# Designing a nanobody against an ArsR/SmtB family transcription factor

The target is a bacterial ArsR/SmtB family transcription factor: MDIISALSAFNALSQETRLGIFRLLVEHGMEGAAAGVLSDTLDIPHNTLSFHLSHLSQAGLVTSQRDGRRIIYKANLDAMQSLVGF

The starting nanobody, numbered sequentially rather than by an antibody scheme: QVKLEESGGGLVQAGRSLRLSCAASEHTFSMYWMGWFRQAPGKERESVAVIDMAGSSTSYADSVKGRFTISRDNAKKTLYLQMNSLKPEDTAVYYCAALDDYREEWSSWGQGTQVTVSS

All structures and binding effects here are computed, not measured.

## CDR2 and the flanks of CDR3

The first mutant is Ala54→Ser, in the binder's CDR2, where the alanine only grazes the target's Gln58. In the calculations, it appears to compromise binding. The mutant cannot be placed reliably on the target, and so light a contact does little to explain why.

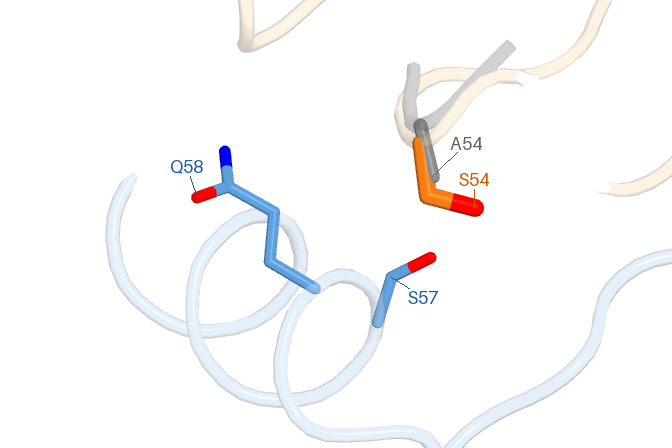
Ala54→Ser near target Ser57 and Gln58, with the old side chain gray, the new one orange and target residues blue. Here and below, any dashes link polar atoms that lie close in one sampled model; the discussion ignores those that don't recur across predictions.

Leu99→Thr alters a CDR3 leucine that rests against target Arg69 and Ile71. The prediction is a loss of binding. No dependable pose emerges, perhaps because the shorter, more polar threonine covers less of Ile71 and the arginine's hydrocarbon stem.

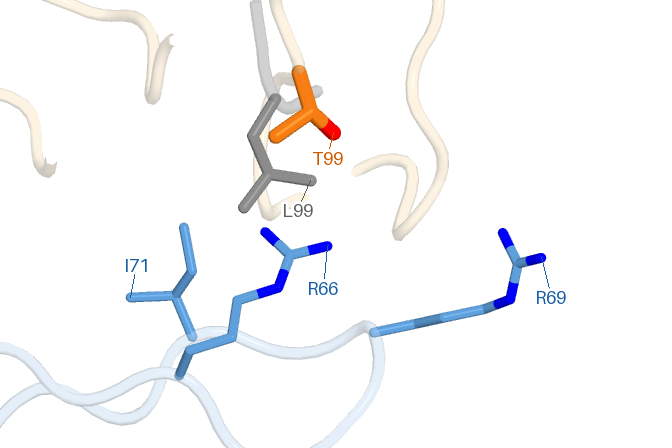
Leu99→Thr with target Arg66, Arg69 and Ile71.

Ser59→Gly/Glu105→Asp replaces a CDR2 serine that hydrogen-bonds to target Arg66 and a CDR3 glutamate that brushes Arg69. Against the parent sequence, the computed outcome is negative. The binding mode becomes uncertain. Losing the serine hydroxyl is a plausible cause, but neither change is tested alone.

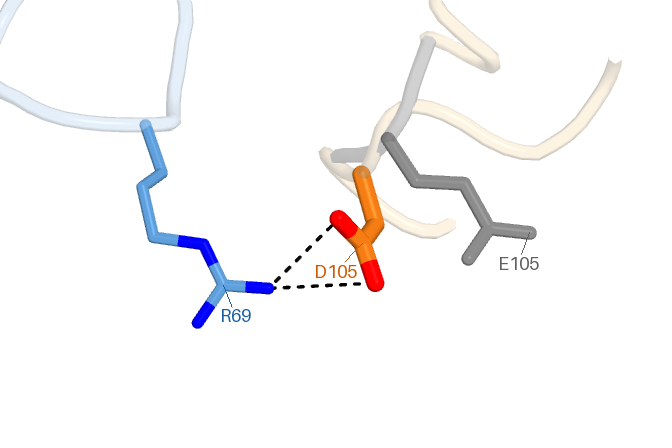
Glu105→Asp beside target Arg69.

## The middle of CDR3

Tyr102→Met removes a ring that lies against target Gly36 and His46 and hydrogen-bonds to His46. Introduced into this binder, it is a predicted setback. No clear pose is found, and a flexible methionine probably substitutes poorly for a broad, flat ring.

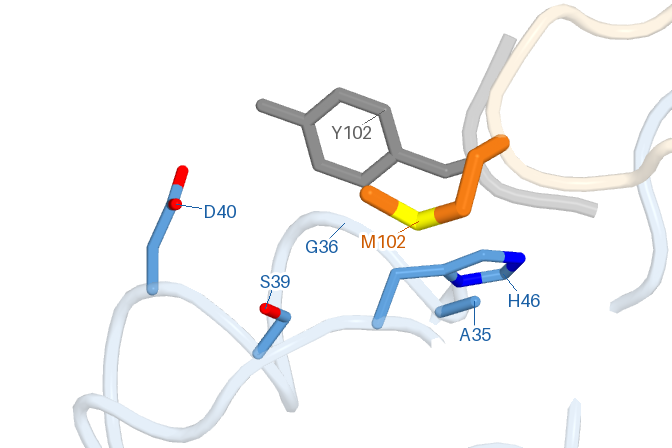
Tyr102→Met with target Ala35, Gly36, Ser39, Asp40 and His46.

Ala54→Gln/Tyr102→Leu changes both the alanine beside target Gln58 and that same tyrosine. The pair weakens predicted binding. Its placement is unreliable, and either change could be responsible.

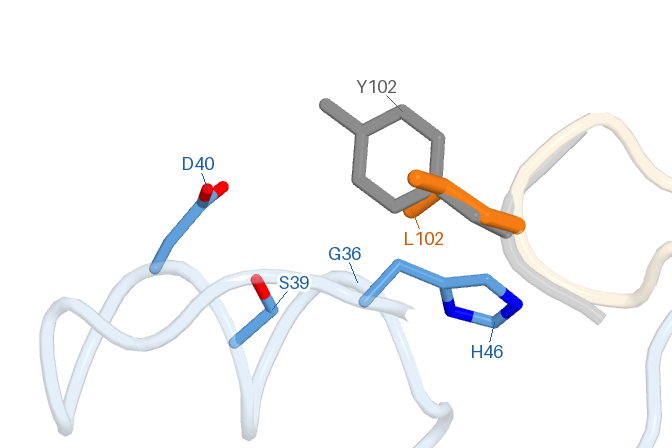
Tyr102→Leu with target Gly36, Ser39, Asp40 and His46.

Tyr102→Gln/Glu104→Asp swaps the tyrosine along with a glutamate that leans on target Arg69 and Arg70 and forms a salt bridge with Arg70. As modelled, this appears to compromise binding, leaving no trustworthy pose. Aspartate keeps the charge with less reach and glutamine gives up the ring, but their effects cannot be separated.

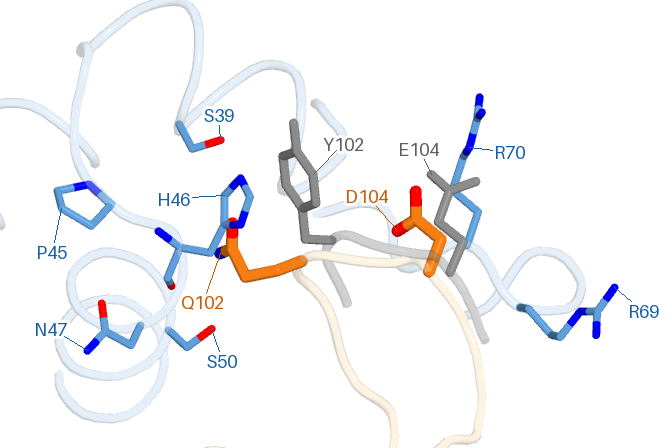
Tyr102→Gln/Glu104→Asp laid onto the parent's pose, with target Ser39, His46, Arg69 and Arg70 among the residues drawn.

Tyr102→His puts a smaller aromatic ring where tyrosine meets target Gly36 and His46. The computed call is a loss. The complex is again poorly defined, which suggests that aromatic character alone is not enough.

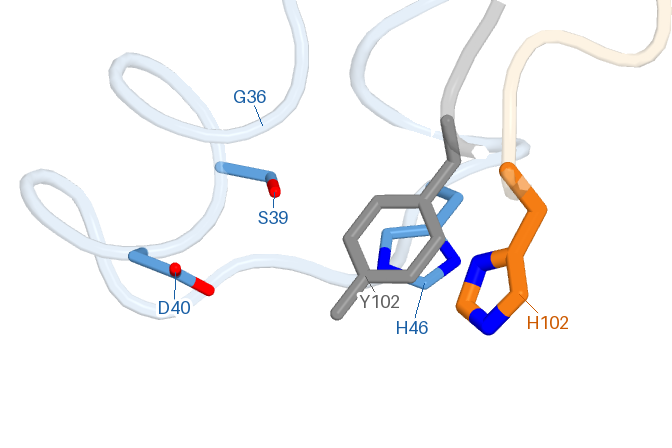
Tyr102→His laid onto the parent's pose, with target Gly36, Ser39, Asp40 and His46.

Tyr102→Ile offers the same patch a branched aliphatic side chain. Relative to the parent sequence, the prediction is negative, with no settled pose. Every replacement tried here is smaller than tyrosine, so the patch seems to need the size and shape of the full side chain. The parent sequence is still the starting design.

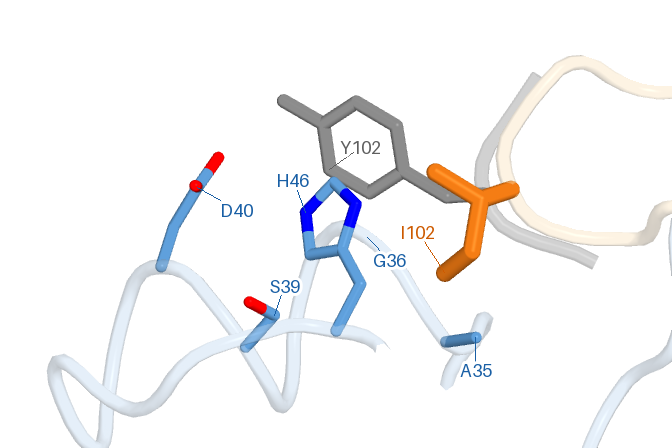
Tyr102→Ile with target Ala35, Gly36, Ser39, Asp40 and His46.

## CDR1 along the target's helix

Met31→Ala/Ser57→Asn trims a CDR1 methionine touching target Ser50 and Phe51, and changes a CDR2 serine with no steady contact. The pair is a predicted improvement and becomes the parent sequence. Ala31 still meets Ser50, while Asn57 just reaches target Ser64, whose backbone it hydrogen-bonds to in later models. A smaller residue may seat CDR1 more comfortably, or the amide may help anchor CDR2, but the credit cannot be divided.

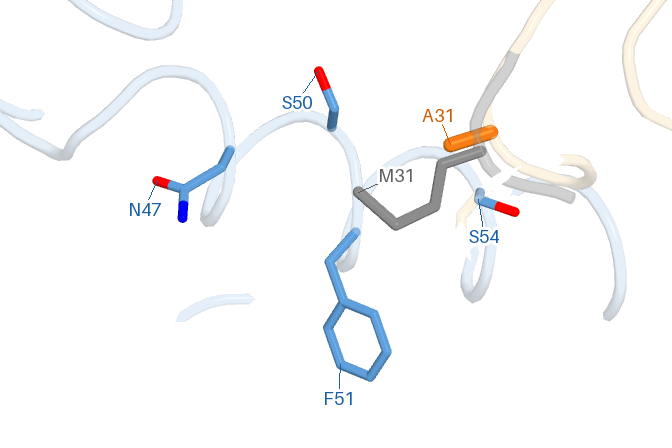
Met31→Ala with target Asn47, Ser50, Phe51 and Ser54.

Ser30→Val changes a CDR1 residue that makes a backbone hydrogen bond to target Ser54. It improves predicted binding and is carried forward. Valine now sits against target Phe51, and burying nonpolar surface on that ring is the likely benefit. The backbone bond needs no serine side chain, and it shows up again in later models with valine.

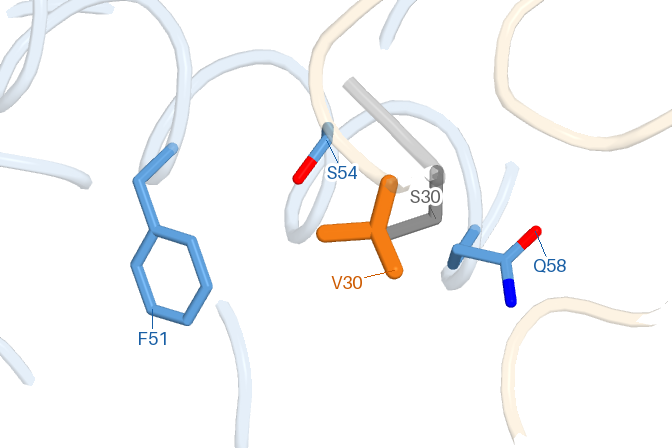
Ser30→Val with target Phe51, Ser54 and Gln58.

## CDR3 around target His46

Arg103→Tyr replaces a binder arginine that has no lasting contact with the target. In the calculations, it appears to boost binding, and it joins the parent sequence. The new ring lies against target His46, and its neighbors adjust. Binder Asp101 gains a hydrogen bond to target Ser50. Binder Tyr102 picks up Ser39 but loses Ala35, Leu49 and its hydrogen bond to the His46 backbone.

The likely gain is an idle side chain becoming a useful aromatic contact. Removing a positive charge near an arginine-rich surface may also help. The result suggests, too, that this Tyr102 hydrogen bond is dispensable.

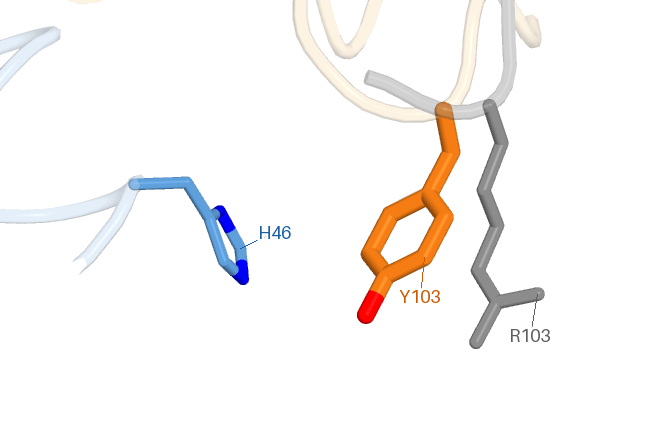
Arg103→Tyr beside target His46.

## Where CDR1 and CDR3 meet the target

Thr28→Ile/Asp101→Glu alters a CDR1 threonine resting on target Phe51, plus a CDR3 aspartate that contacts Ala35, Ile71 and Tyr73 and hydrogen-bonds to Ser50 and Tyr73. The predicted call is a large loss. No credible pose remains. An extra methylene could push the carboxylate out of register, though this pair cannot establish that.

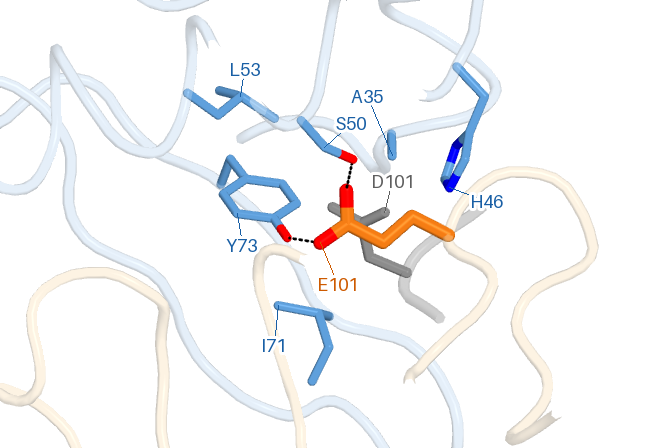
Asp101→Glu with target Ala35, His46, Ser50, Leu53, Ile71 and Tyr73.

Thr28→Ile alone tests the position beside target Phe51. Compared with the parent sequence, the computed outcome is strongly negative, again without a reliable pose. This change could account for the double mutant's loss, so the effect of Asp101→Glu stays unknown. Isoleucine might seem a good partner for phenylalanine, and the contacts do not explain the result. Added bulk or the missing hydroxyl may disturb the loop.

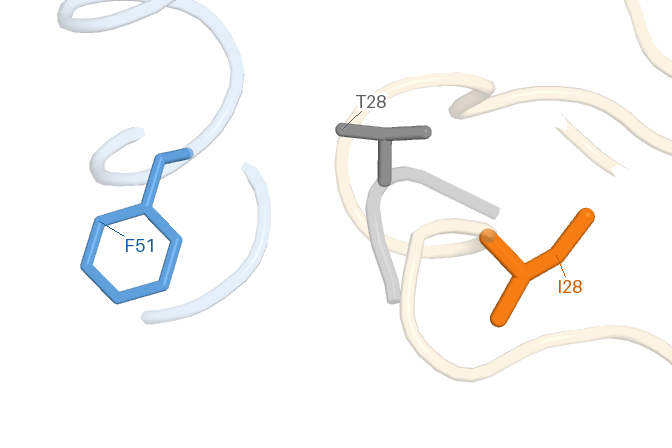
Thr28→Ile beside target Phe51.

Val30→His replaces the valine that touches target Phe51 and bonds through its backbone to Ser54. In this binder, it is a predicted setback. Histidine only skims Phe51, Ser54 and Gln58. In CDR2, Met53 loses contact with target Tyr73 and Asn57 loses its bond to the Ser64 backbone. The larger, polar ring seems to fit poorly enough to shift the adjacent loop.

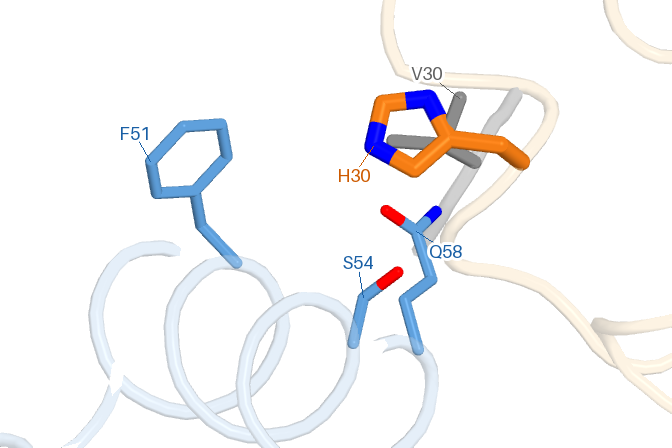
Val30→His with target Phe51, Ser54 and Gln58.

Glu104→Pro changes a CDR3 residue that now lies along target Arg69 and Arg70, with a backbone hydrogen bond to Arg69. It greatly weakens predicted binding, and the pose becomes uncertain. Proline has no backbone NH, restricts the loop and removes a negative charge beside the arginines, any of which could contribute.

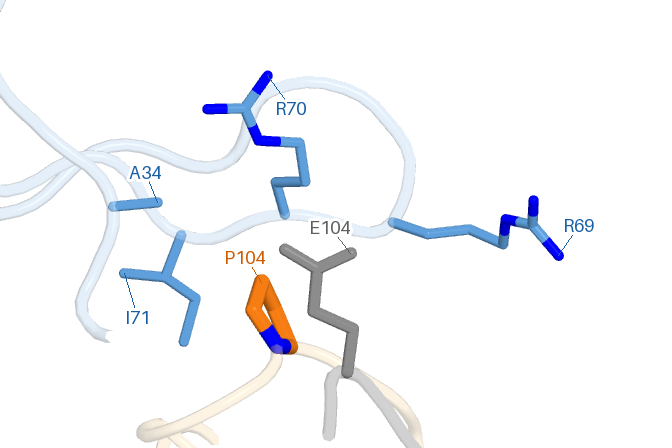
Glu104→Pro with target Ala34, Arg69, Arg70 and Ile71.

Val30→Asn puts a small amide at the valine's spot next to target Phe51 and Ser54. As modelled, it appears to compromise binding. The backbone bond to Ser54 survives, but the Phe51 contact goes. Binder Trp33 gains a hydrogen bond to Ser64, while the Asn57 bond to Ser64, the Asp101 bond to Ser50 and the Tyr103 contact with His46 disappear. Serine, histidine and asparagine all trail valine, which points to a preference for a compact nonpolar group.

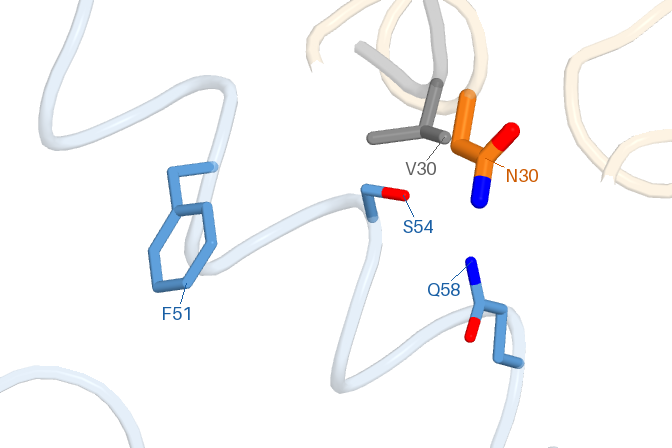
Val30→Asn with target Phe51, Ser54 and Gln58.

## CDR1 against the target's strands

Trp33→His shrinks a CDR1 ring that spans target Ser64, Arg66 and Ile71. The prediction is a gain in binding, and the change is kept. Histidine retains Ile71, gives up the other contacts and forms a hydrogen bond to target Tyr73. A well-placed polar ring seems to be worth more here than broad coverage.

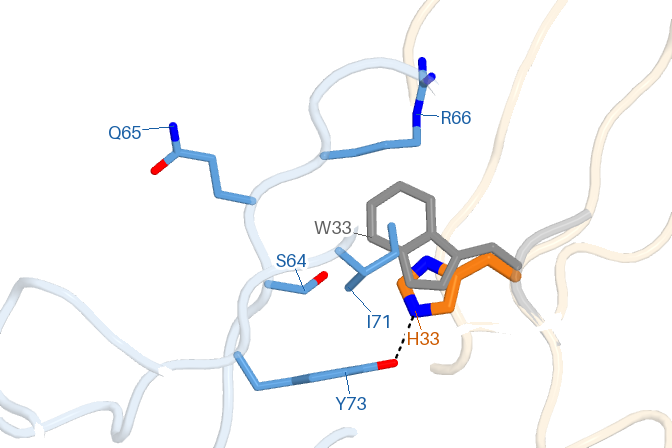
Trp33→His with target Ser64, Gln65, Arg66, Ile71 and Tyr73.

## What this target wants

The best design carries Ser30→Val/Met31→Ala/Trp33→His/Ser57→Asn/Arg103→Tyr. It is predicted to bind far better than the starting nanobody, with a confidently modelled interface.

Its sequence is: QVKLEESGGGLVQAGRSLRLSCAASEHTFVAYHMGWFRQAPGKERESVAVIDMAGSNTSYADSVKGRFTISRDNAKKTLYLQMNSLKPEDTAVYYCAALDDYYEEWSSWGQGTQVTVSS

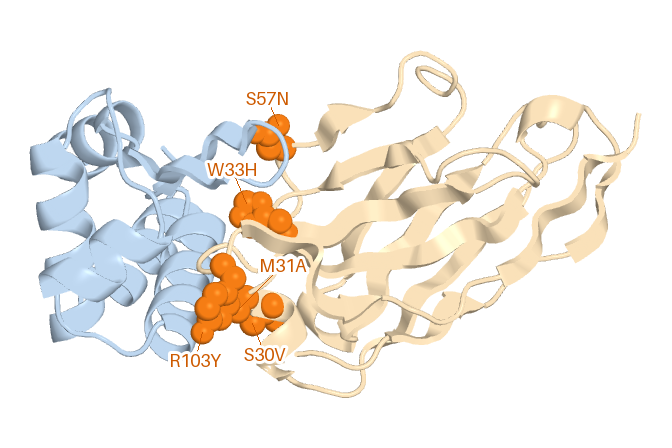
The whole final complex, with the target pale blue, the binder pale orange and side chains that differ from the start as orange spheres.

Along the target helix bearing Ser50, Phe51 and Ser54, the predictions favor compact binder residues: Thr28, a nonpolar Val30, and Ala54 near Gln58. Ala31 also fits, though it is only tested together with Asn57. Binder His27 and Met53 add contacts but are never varied.

On the target's strands, the models favor a nonpolar Leu99 against Ile71 and a small hydrogen-bonding ring, His33, facing Tyr73. The binder's Asp101 bonds to Tyr73 and Ser50, Asn57 to the Ser64 backbone and Ser59 to Arg66, although no mutant isolates their contributions.

Around target His46, the predictions favor large aromatics, with tyrosine at both binder positions 102 and 103. Beside target Arg69 and Arg70, they favor keeping Glu104 and its backbone hydrogen bond.

The changes they argue against are smaller side chains at binder position 102, polar ones at 30, isoleucine at 28, serine at 54, threonine at 99 and proline at 104.